The target is the bacterial DNA polymerase III subunit beta.

Target sequence: MVNGQITFETESHFLSTRLISGEYPQYQTLFPKDYSHLASFKRDEVVGAIERVAVMSDDRTHLIKLHFEADMVQISANTPDVGRAQEEVSIGLEGETIDVAVNVRYLTDVLQRLGVDEVKLEMTGPLKPLIIKGIGDENYKYLLMPVQAK

Starting binder sequence: GRERRYRVIYKVRVKDADGNPISLVVAEDEDDDSLLAVLNANGRKTVFYFDNKKSIKKLIKALEILLRRR

Computed backbone of the complex, before any changes:
């Protein structure tokens, strides 16, 4: 029995306290073993686009939407009765198109912590955890939960 | 769909902190109070749709982000 704490792999650091306290199978659900979509991009290009678009994010939700296609991601935000913004950034995508919504503050936090120029973003579905890593530095993995947008 | 007519009301070109060109075009929809702004910076095009003129202050924030130095 694990004492309610999980020890990360030596190449992954994004949970430093007890964050998982369930049965062993719950750990596997939180950390997807494979991906069906992989986005590769330059960190600063995406962070810059997010910051510009996020001026239109709703102050209540801090939500942005990411629409991934083979060669680009469209980043968009909307605040009712104020407006919306969008920007396309060139990226590489393995897998079919996918739409995810995330809290802009959490995504920006993760991207700023990576310390590398290029990023891998692994996805298995629009409501499944996003795994974020630096290209060339696989010692750290960050988990980001998407938000259900209606 | 109906064809929308935009009147350009503002156009400027400047450089960011790294010397890269920035252009901004603001246009108003002739039929309602909405605005369209297209910001080109660092090879990127950000499109803003404002439901009314009061919302244009959000564009100021975007420009401040582009002007920040680290």
């Amino acid at each position: 029995m694990v004492n309610g704490q999980i020890t990360f792999e030596t190449e992954s650091h994004f949970l430093s306290t007890r964050l998982i306290s369930g049965e062993y199978p719950q750990y596997q659900t939180l950390f997807p073993k494979d991906y069906s979509h992989l986005a590769s991009f330059k960190r600063d290009e995406v962070v810059g686009a997010i910051e510009r678009v996020a001026v239109m994010s709703d102050d209540r939700t801090h939500l942005i939407k990411l629409h991934f296609e083979a060669d680009m991601v469209q980043i968009s935000a909307n605040t009712p009765d104020v407006g919306r913004a969008q920007e396309e950034v060139s990226i590489g995508l393995e897998g079919e198109t996918i739409d995810v919504a995330v809290n802009v503050r959490y995504l920006t936090d993760v991207l700023q912590r990576l310390g590398v120029d290029e990023v891998k973003l692994e996805m298995t579905g629009p409501l499944k955890p996003l795994i974020i890593k630096g290209i060339g530095d696989e010692n750290y993995k960050y988990l980001l939960m998407p938000v259900q947008a209606k | 769909g109906r064809e929308r007519r935009y009147r350009v009301i503002y156009k400027v070109r400047v450089k960011d902190a790294d010397g890269n060109p920035i252009s901004l075009v603001v246009a108003e929809d002739e039929d309602d109070d909405s605005l369209l702004a297209v910001l080109n910076a660092n090879g990127r095009k950000t499109v803003f749709y404002f439901d009314n003129k009061k919302s244009i202050k959000k564009l100021i924030k975007a420009l401040e982000i582009l002007l920040r130095r680290r």

Every structure and every change in binding described here is a computed prediction, and none has been measured.

The first candidate makes three swaps in the binder: arginine 44 to glutamate, aspartate 51 to glutamate and asparagine 52 to aspartate. It comes out behind in the prediction, with no reliable placement on the target. In the parent sequence, Asp51 hydrogen-bonds to the backbone of target Val82 and sits near the like-charged target Asp81. More acid here may add repulsion, though no single swap can be blamed.

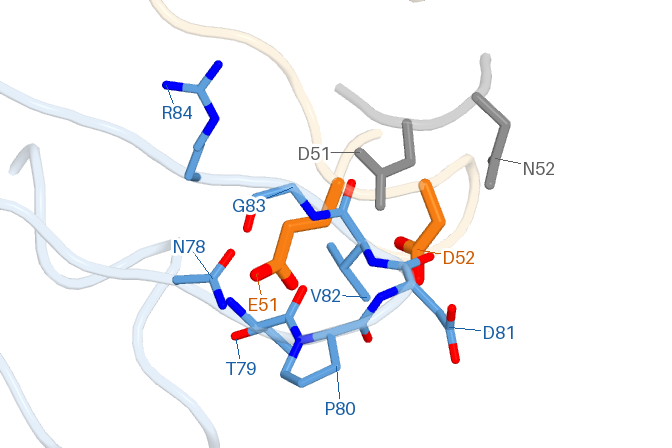
Aspartate 51 to glutamate and asparagine 52 to aspartate, overlaid on the earlier pose near target Asp81 and Val82, with old side chains gray, new ones orange and target residues blue. Only one of the repeated predictions is pictured each time, with dashes for its possible hydrogen bonds; the discussion ignores those that don't recur across predictions.

Changing tyrosine 49 to leucine and asparagine 52 to isoleucine leaves the next candidate behind in the prediction. Binder Tyr49, on the fourth strand, pairs its backbone with target Arg84 and rests against that residue, while binder Asn52 only grazes target Asp81. Losing the ring may matter, but the new pose is too uncertain to tell.

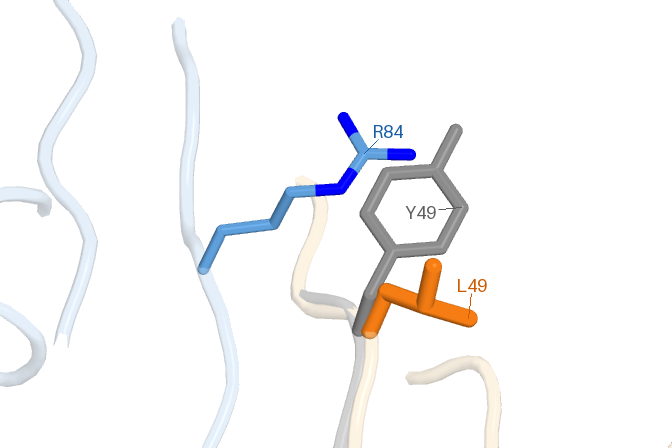
Tyrosine 49 to leucine, beside target Arg84.

With valine 47 to arginine and phenylalanine 48 to tyrosine, the candidate comes out ahead in the prediction. Binder position 47 keeps its backbone hydrogen bond to target Gln86. Binder Tyr48 lies against target Val55, Met56 and Ala85, as phenylalanine does, and adds a hydrogen bond to the backbone of target Arg52. Neighbouring binder residues gain packing on target Arg52 and Gln86, while binder Asp51 loses some contacts. The added hydroxyl is a plausible source of the gain, although the swaps are not separated. Both enter the parent sequence.

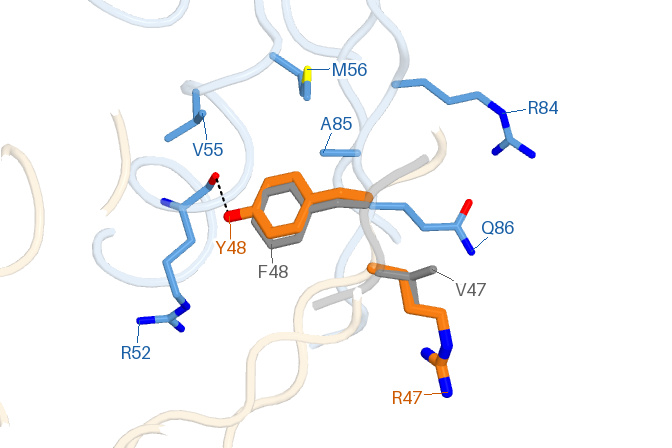
Valine 47 to arginine and phenylalanine 48 to tyrosine, with target Arg52, Val55, Met56, Ala85 and Gln86.

Next come tyrosine 48 to arginine and arginine 69 to lysine. The prediction puts this candidate far behind, and its docking is uncertain. Binder Arg69 hardly reaches target Glu51, so suspicion falls on position 48, where a flexible, charged chain replaces a ring on a largely nonpolar patch.

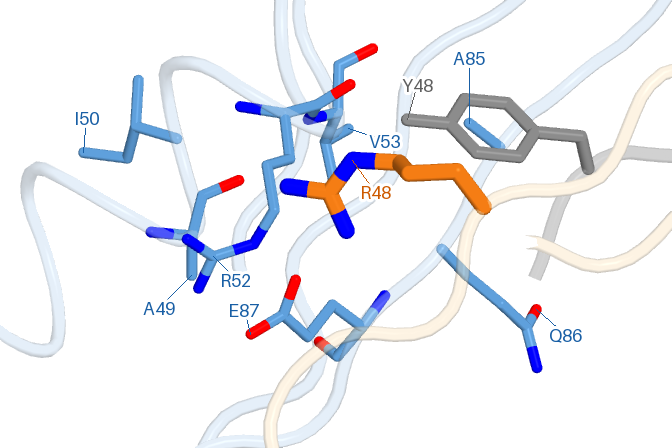
Tyrosine 48 to arginine, overlaid on the earlier pose near target Arg52, Val53 and Ala85.

Serine 55 to glutamine, together with arginine 70 to tyrosine, comes out behind in the prediction. In the parent sequence, the small Ser55 of the binder's helix touches target Val82, and the terminal Arg70 forms a salt bridge with target Glu51. Crowding or the lost charge could each be responsible, and no dependable pose is available to decide.

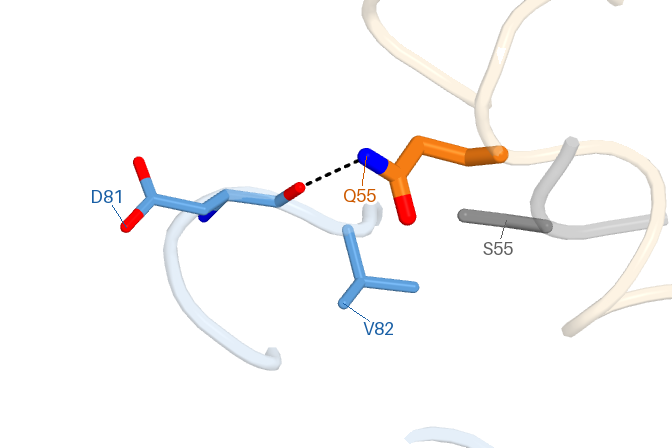
Serine 55 to glutamine, near target Asp81 and Val82.

A candidate combining tyrosine 48 to isoleucine, serine 55 to alanine and arginine 70 to histidine falls far behind in the prediction. It has no settled binding mode. Isoleucine is hydrophobic, but it lacks the flat face and hydroxyl that binder Tyr48 offers the target. The other swaps put the contacts with target Val82 and Glu51 at risk too.

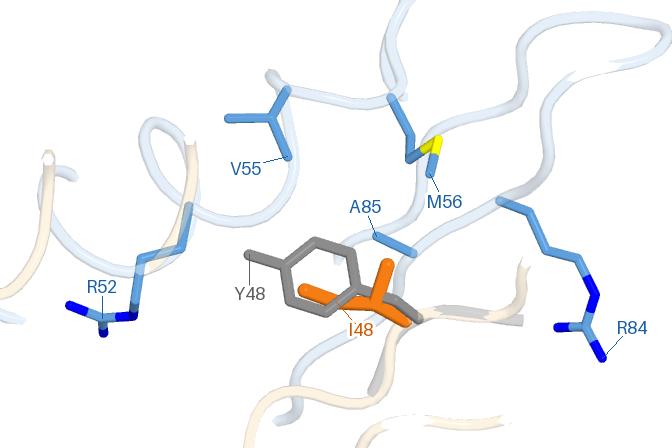
Tyrosine 48 to isoleucine, with target Arg52, Val55, Met56 and Ala85.

Arginine 44 to glutamate returns, now with leucine 59 to phenylalanine, and the candidate is behind in the prediction. Binder Arg44 lies against target Arg52 despite their like charges, and binder Leu59 brushes target Val55. Reversing the charge might seem helpful, yet the complex cannot be placed reliably. Nearby target acids such as Glu87 may oppose a glutamate, or the bulkier phenylalanine may fit poorly.

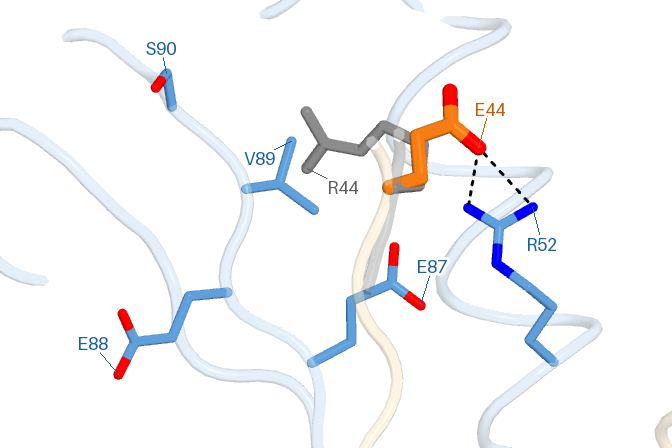
Arginine 44 to glutamate, near target Arg52, Glu87 and Glu88.

Pairing tyrosine 48 to arginine with leucine 59 to lysine lands far behind in the prediction, again without a trustworthy pose. Both swaps bring positive charge to binder positions that face the nonpolar target Val55. Arginine at binder position 48 has now fared badly with different partners, which strengthens the case against it.

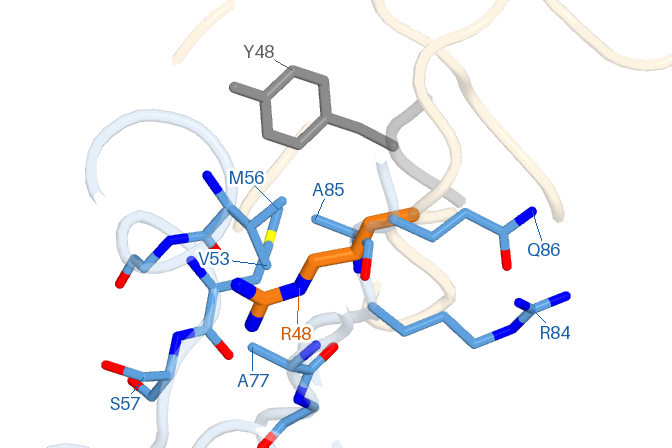
Tyrosine 48 to arginine, overlaid on the earlier pose near target Val53, Met56 and Ala85.

The next candidate takes tyrosine 49 to leucine and asparagine 52 to aspartate, and comes out behind in the prediction. Binder Leu49 keeps the backbone pairing and packing with target Arg84, but loses the tyrosine's contact with target Gln86. Binder Asp52 gives up the faint touch on target Asp81. A broad ring probably spans this part of the target strand better than leucine, though repulsion between the aspartates may contribute.

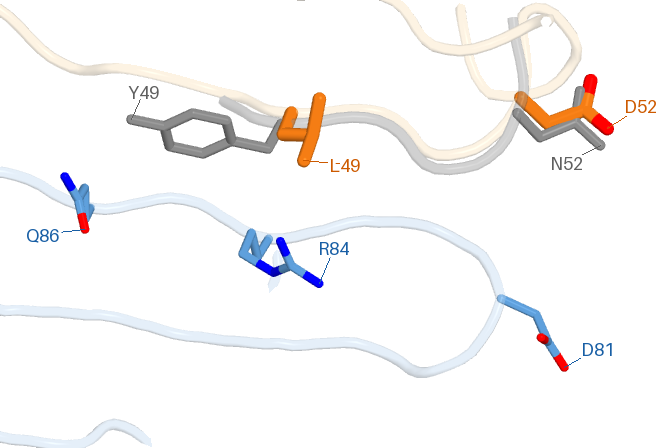
Tyrosine 49 to leucine and asparagine 52 to aspartate, with target Asp81, Arg84 and Gln86.

Threonine 46 to methionine plus leucine 63 to valine also ends up behind in the prediction. Binder Thr46 hydrogen-bonds to target Arg52 and Glu87, whereas methionine merely leans on them. Binder Tyr48 loses its bond to the target Arg52 backbone as well, although binder Asp51 regains contact with target Asp81. Binder position 63 has no lasting target contact in either form, so the missing threonine hydroxyl is the likelier cause.

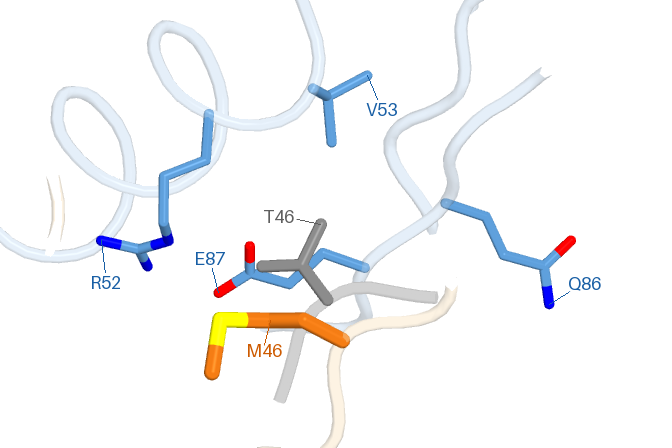
Threonine 46 to methionine, with target Arg52, Val53, Gln86 and Glu87.

When tyrosine 48 to methionine accompanies arginine 70 to histidine, the candidate is far behind in the prediction and its position on the target is unresolved. Methionine is nonpolar but cannot reproduce the ring or hydroxyl of binder Tyr48. Histidine, being mostly neutral, is also a poor substitute in the salt bridge to target Glu51.

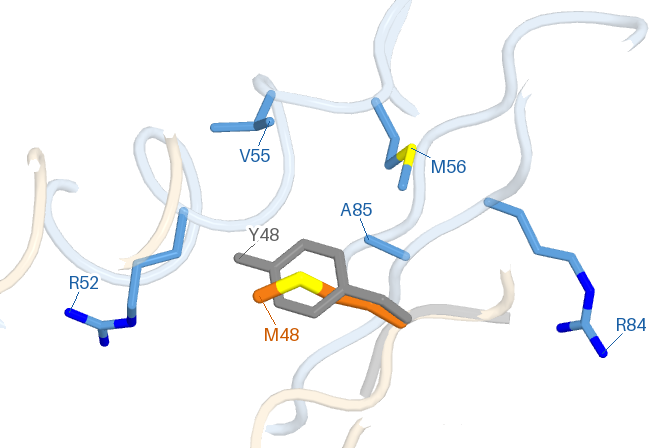
Tyrosine 48 to methionine, with target Arg52, Val55, Met56 and Ala85.

Aspartate 16 to alanine and alanine 62 to lysine bring the candidate out ahead in the prediction. Binder position 16 makes no persistent target contact. On the binder's helix, Lys62 keeps the alanine's packing against target Val55 and adds a hydrogen bond to its backbone, a job suited to a long nonpolar stem with a polar tip. Binder Asp51 gains a bond to the backbone of target Asp81, while binder Ser55 leaves target Val82. The lysine may explain the gain, but it is not tested alone. The parent sequence takes both swaps.

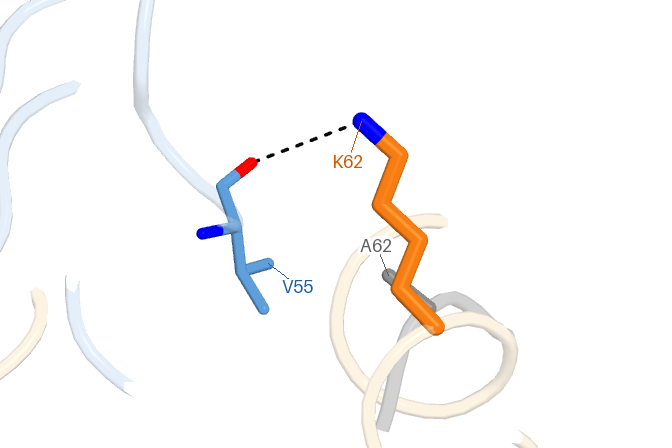
Alanine 62 to lysine, beside target Val55.

Three swaps follow: aspartate 29 to asparagine, alanine 41 to glutamate and arginine 44 to histidine. This candidate comes out ahead in the prediction. Binder position 29 stays out of contact, but binder Glu41, on the third strand, forms a new salt bridge with target Arg52. Binder His44 still packs against target Glu45 and Arg52, giving up the arginine's salt bridge with the former and its charge conflict with the latter. Together they plausibly make a better setting for the positive target Arg52. All three swaps pass into the parent sequence.

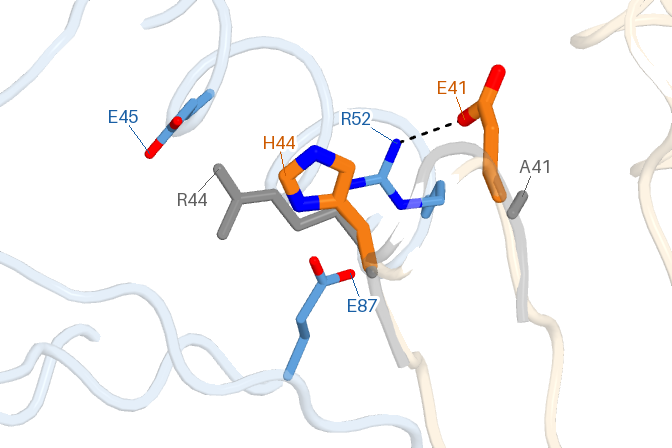
Alanine 41 to glutamate and arginine 44 to histidine, with target Glu45, Arg52 and Glu87.

The prediction places tyrosine 48 to glutamine with leucine 66 to isoleucine far behind, and finds no convincing pose. Glutamine can hydrogen-bond but offers little surface for target Val55, Met56 and Ala85. Branching near the backbone could also disturb the fit of binder position 66 against target Glu51 and Arg52. Still, every candidate lacking an aromatic ring at binder position 48 has dropped steeply.

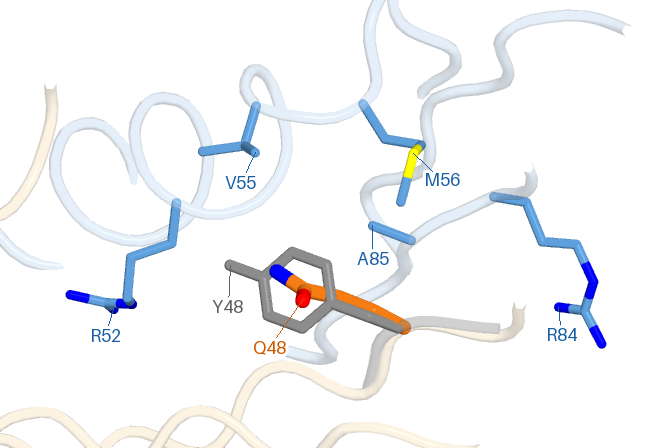
Tyrosine 48 to glutamine, with target Arg52, Val55, Met56 and Ala85.

A candidate carrying aspartate 32 to serine, lysine 45 to proline and lysine 57 to aspartate comes out behind in the prediction. Binder positions 32 and 57 make no stable target contact, and position 45 only skims target Gln86 and Glu87 either way. Nearby, binder His44 loses target Arg52 and binder Thr46 loses target Val53. Proline has no backbone amide hydrogen and may distort the binding strand, which could account for these losses.

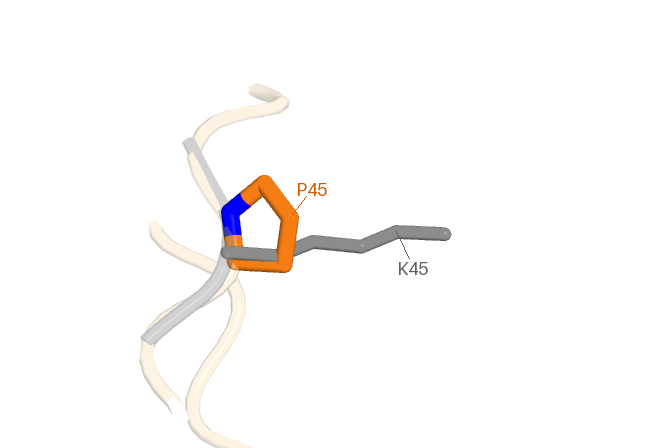
Lysine 45 to proline, with no target residue close enough to draw.

Isoleucine 9 to leucine and valine 14 to leucine put the candidate far ahead in the prediction. Both lie on the binder's first strand, and neither holds a target contact before or after. The interface even loses the packing of binder Thr46 on target Val53 and the hydrogen bond from binder Lys62. The contacts do not explain this result; better packing within the binder is one possibility. Both swaps are kept.

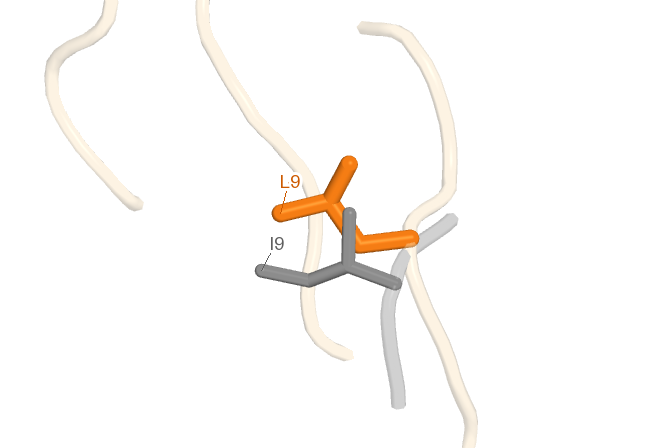
Isoleucine 9 to leucine, with no target residue close enough to draw.

That last candidate is the best overall, far ahead of the starting design in predicted binding, with a confidently modelled interface.

Final binder sequence: GRERRYRVLYKVRLKAADGNPISLVVAENEDDDSLLAVLNENGHKTRYYFDNKKSIKKLIKKLEILLRRR

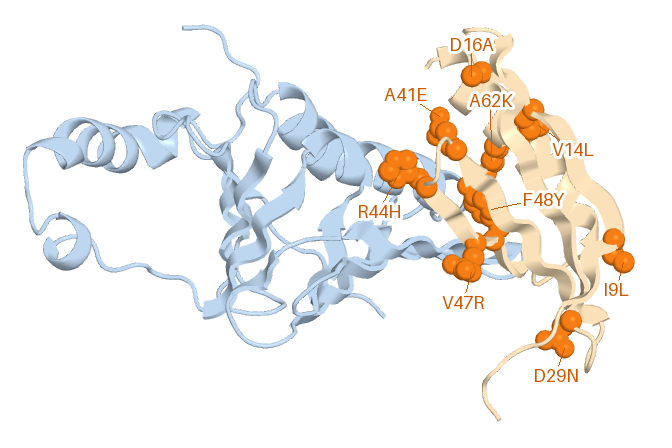
The final complex, with the target pale blue, the binder pale orange and side chains that differ from the start as orange spheres.

For this target, the predictions favor a binder that extends the target's sheet, with backbone bonds from binder positions 47, 49 and 51 to target Gln86, Arg84 and Val82. Binder position 48 appears the most demanding. It suits an aromatic ring, preferably tyrosine, which covers target Met56 and Ala85 and reaches the backbone of target Arg52. Binder Phe50 adds packing on target Met56, and binder Tyr49 spans target Arg84 and Gln86. Around target Arg52, the favored binder residues are a small hydrogen-bonding threonine at 46, an acid at 41 and a histidine at 44. From the binder's helix, Leu59 and Lys62 cover target Val55 and Leu66 meets target Glu51 and Arg52, while the terminal Arg70 pairs with target Glu51.

The predictions disfavor binders with a non-aromatic residue at 48, leucine at 49, methionine at 46, proline at 45, glutamate at 44 or no arginine at 70, though each of these is seen only alongside other swaps. Positions away from the interface also deserve attention, since the large predicted gain from leucines at binder positions 9 and 14 involves no new target contact.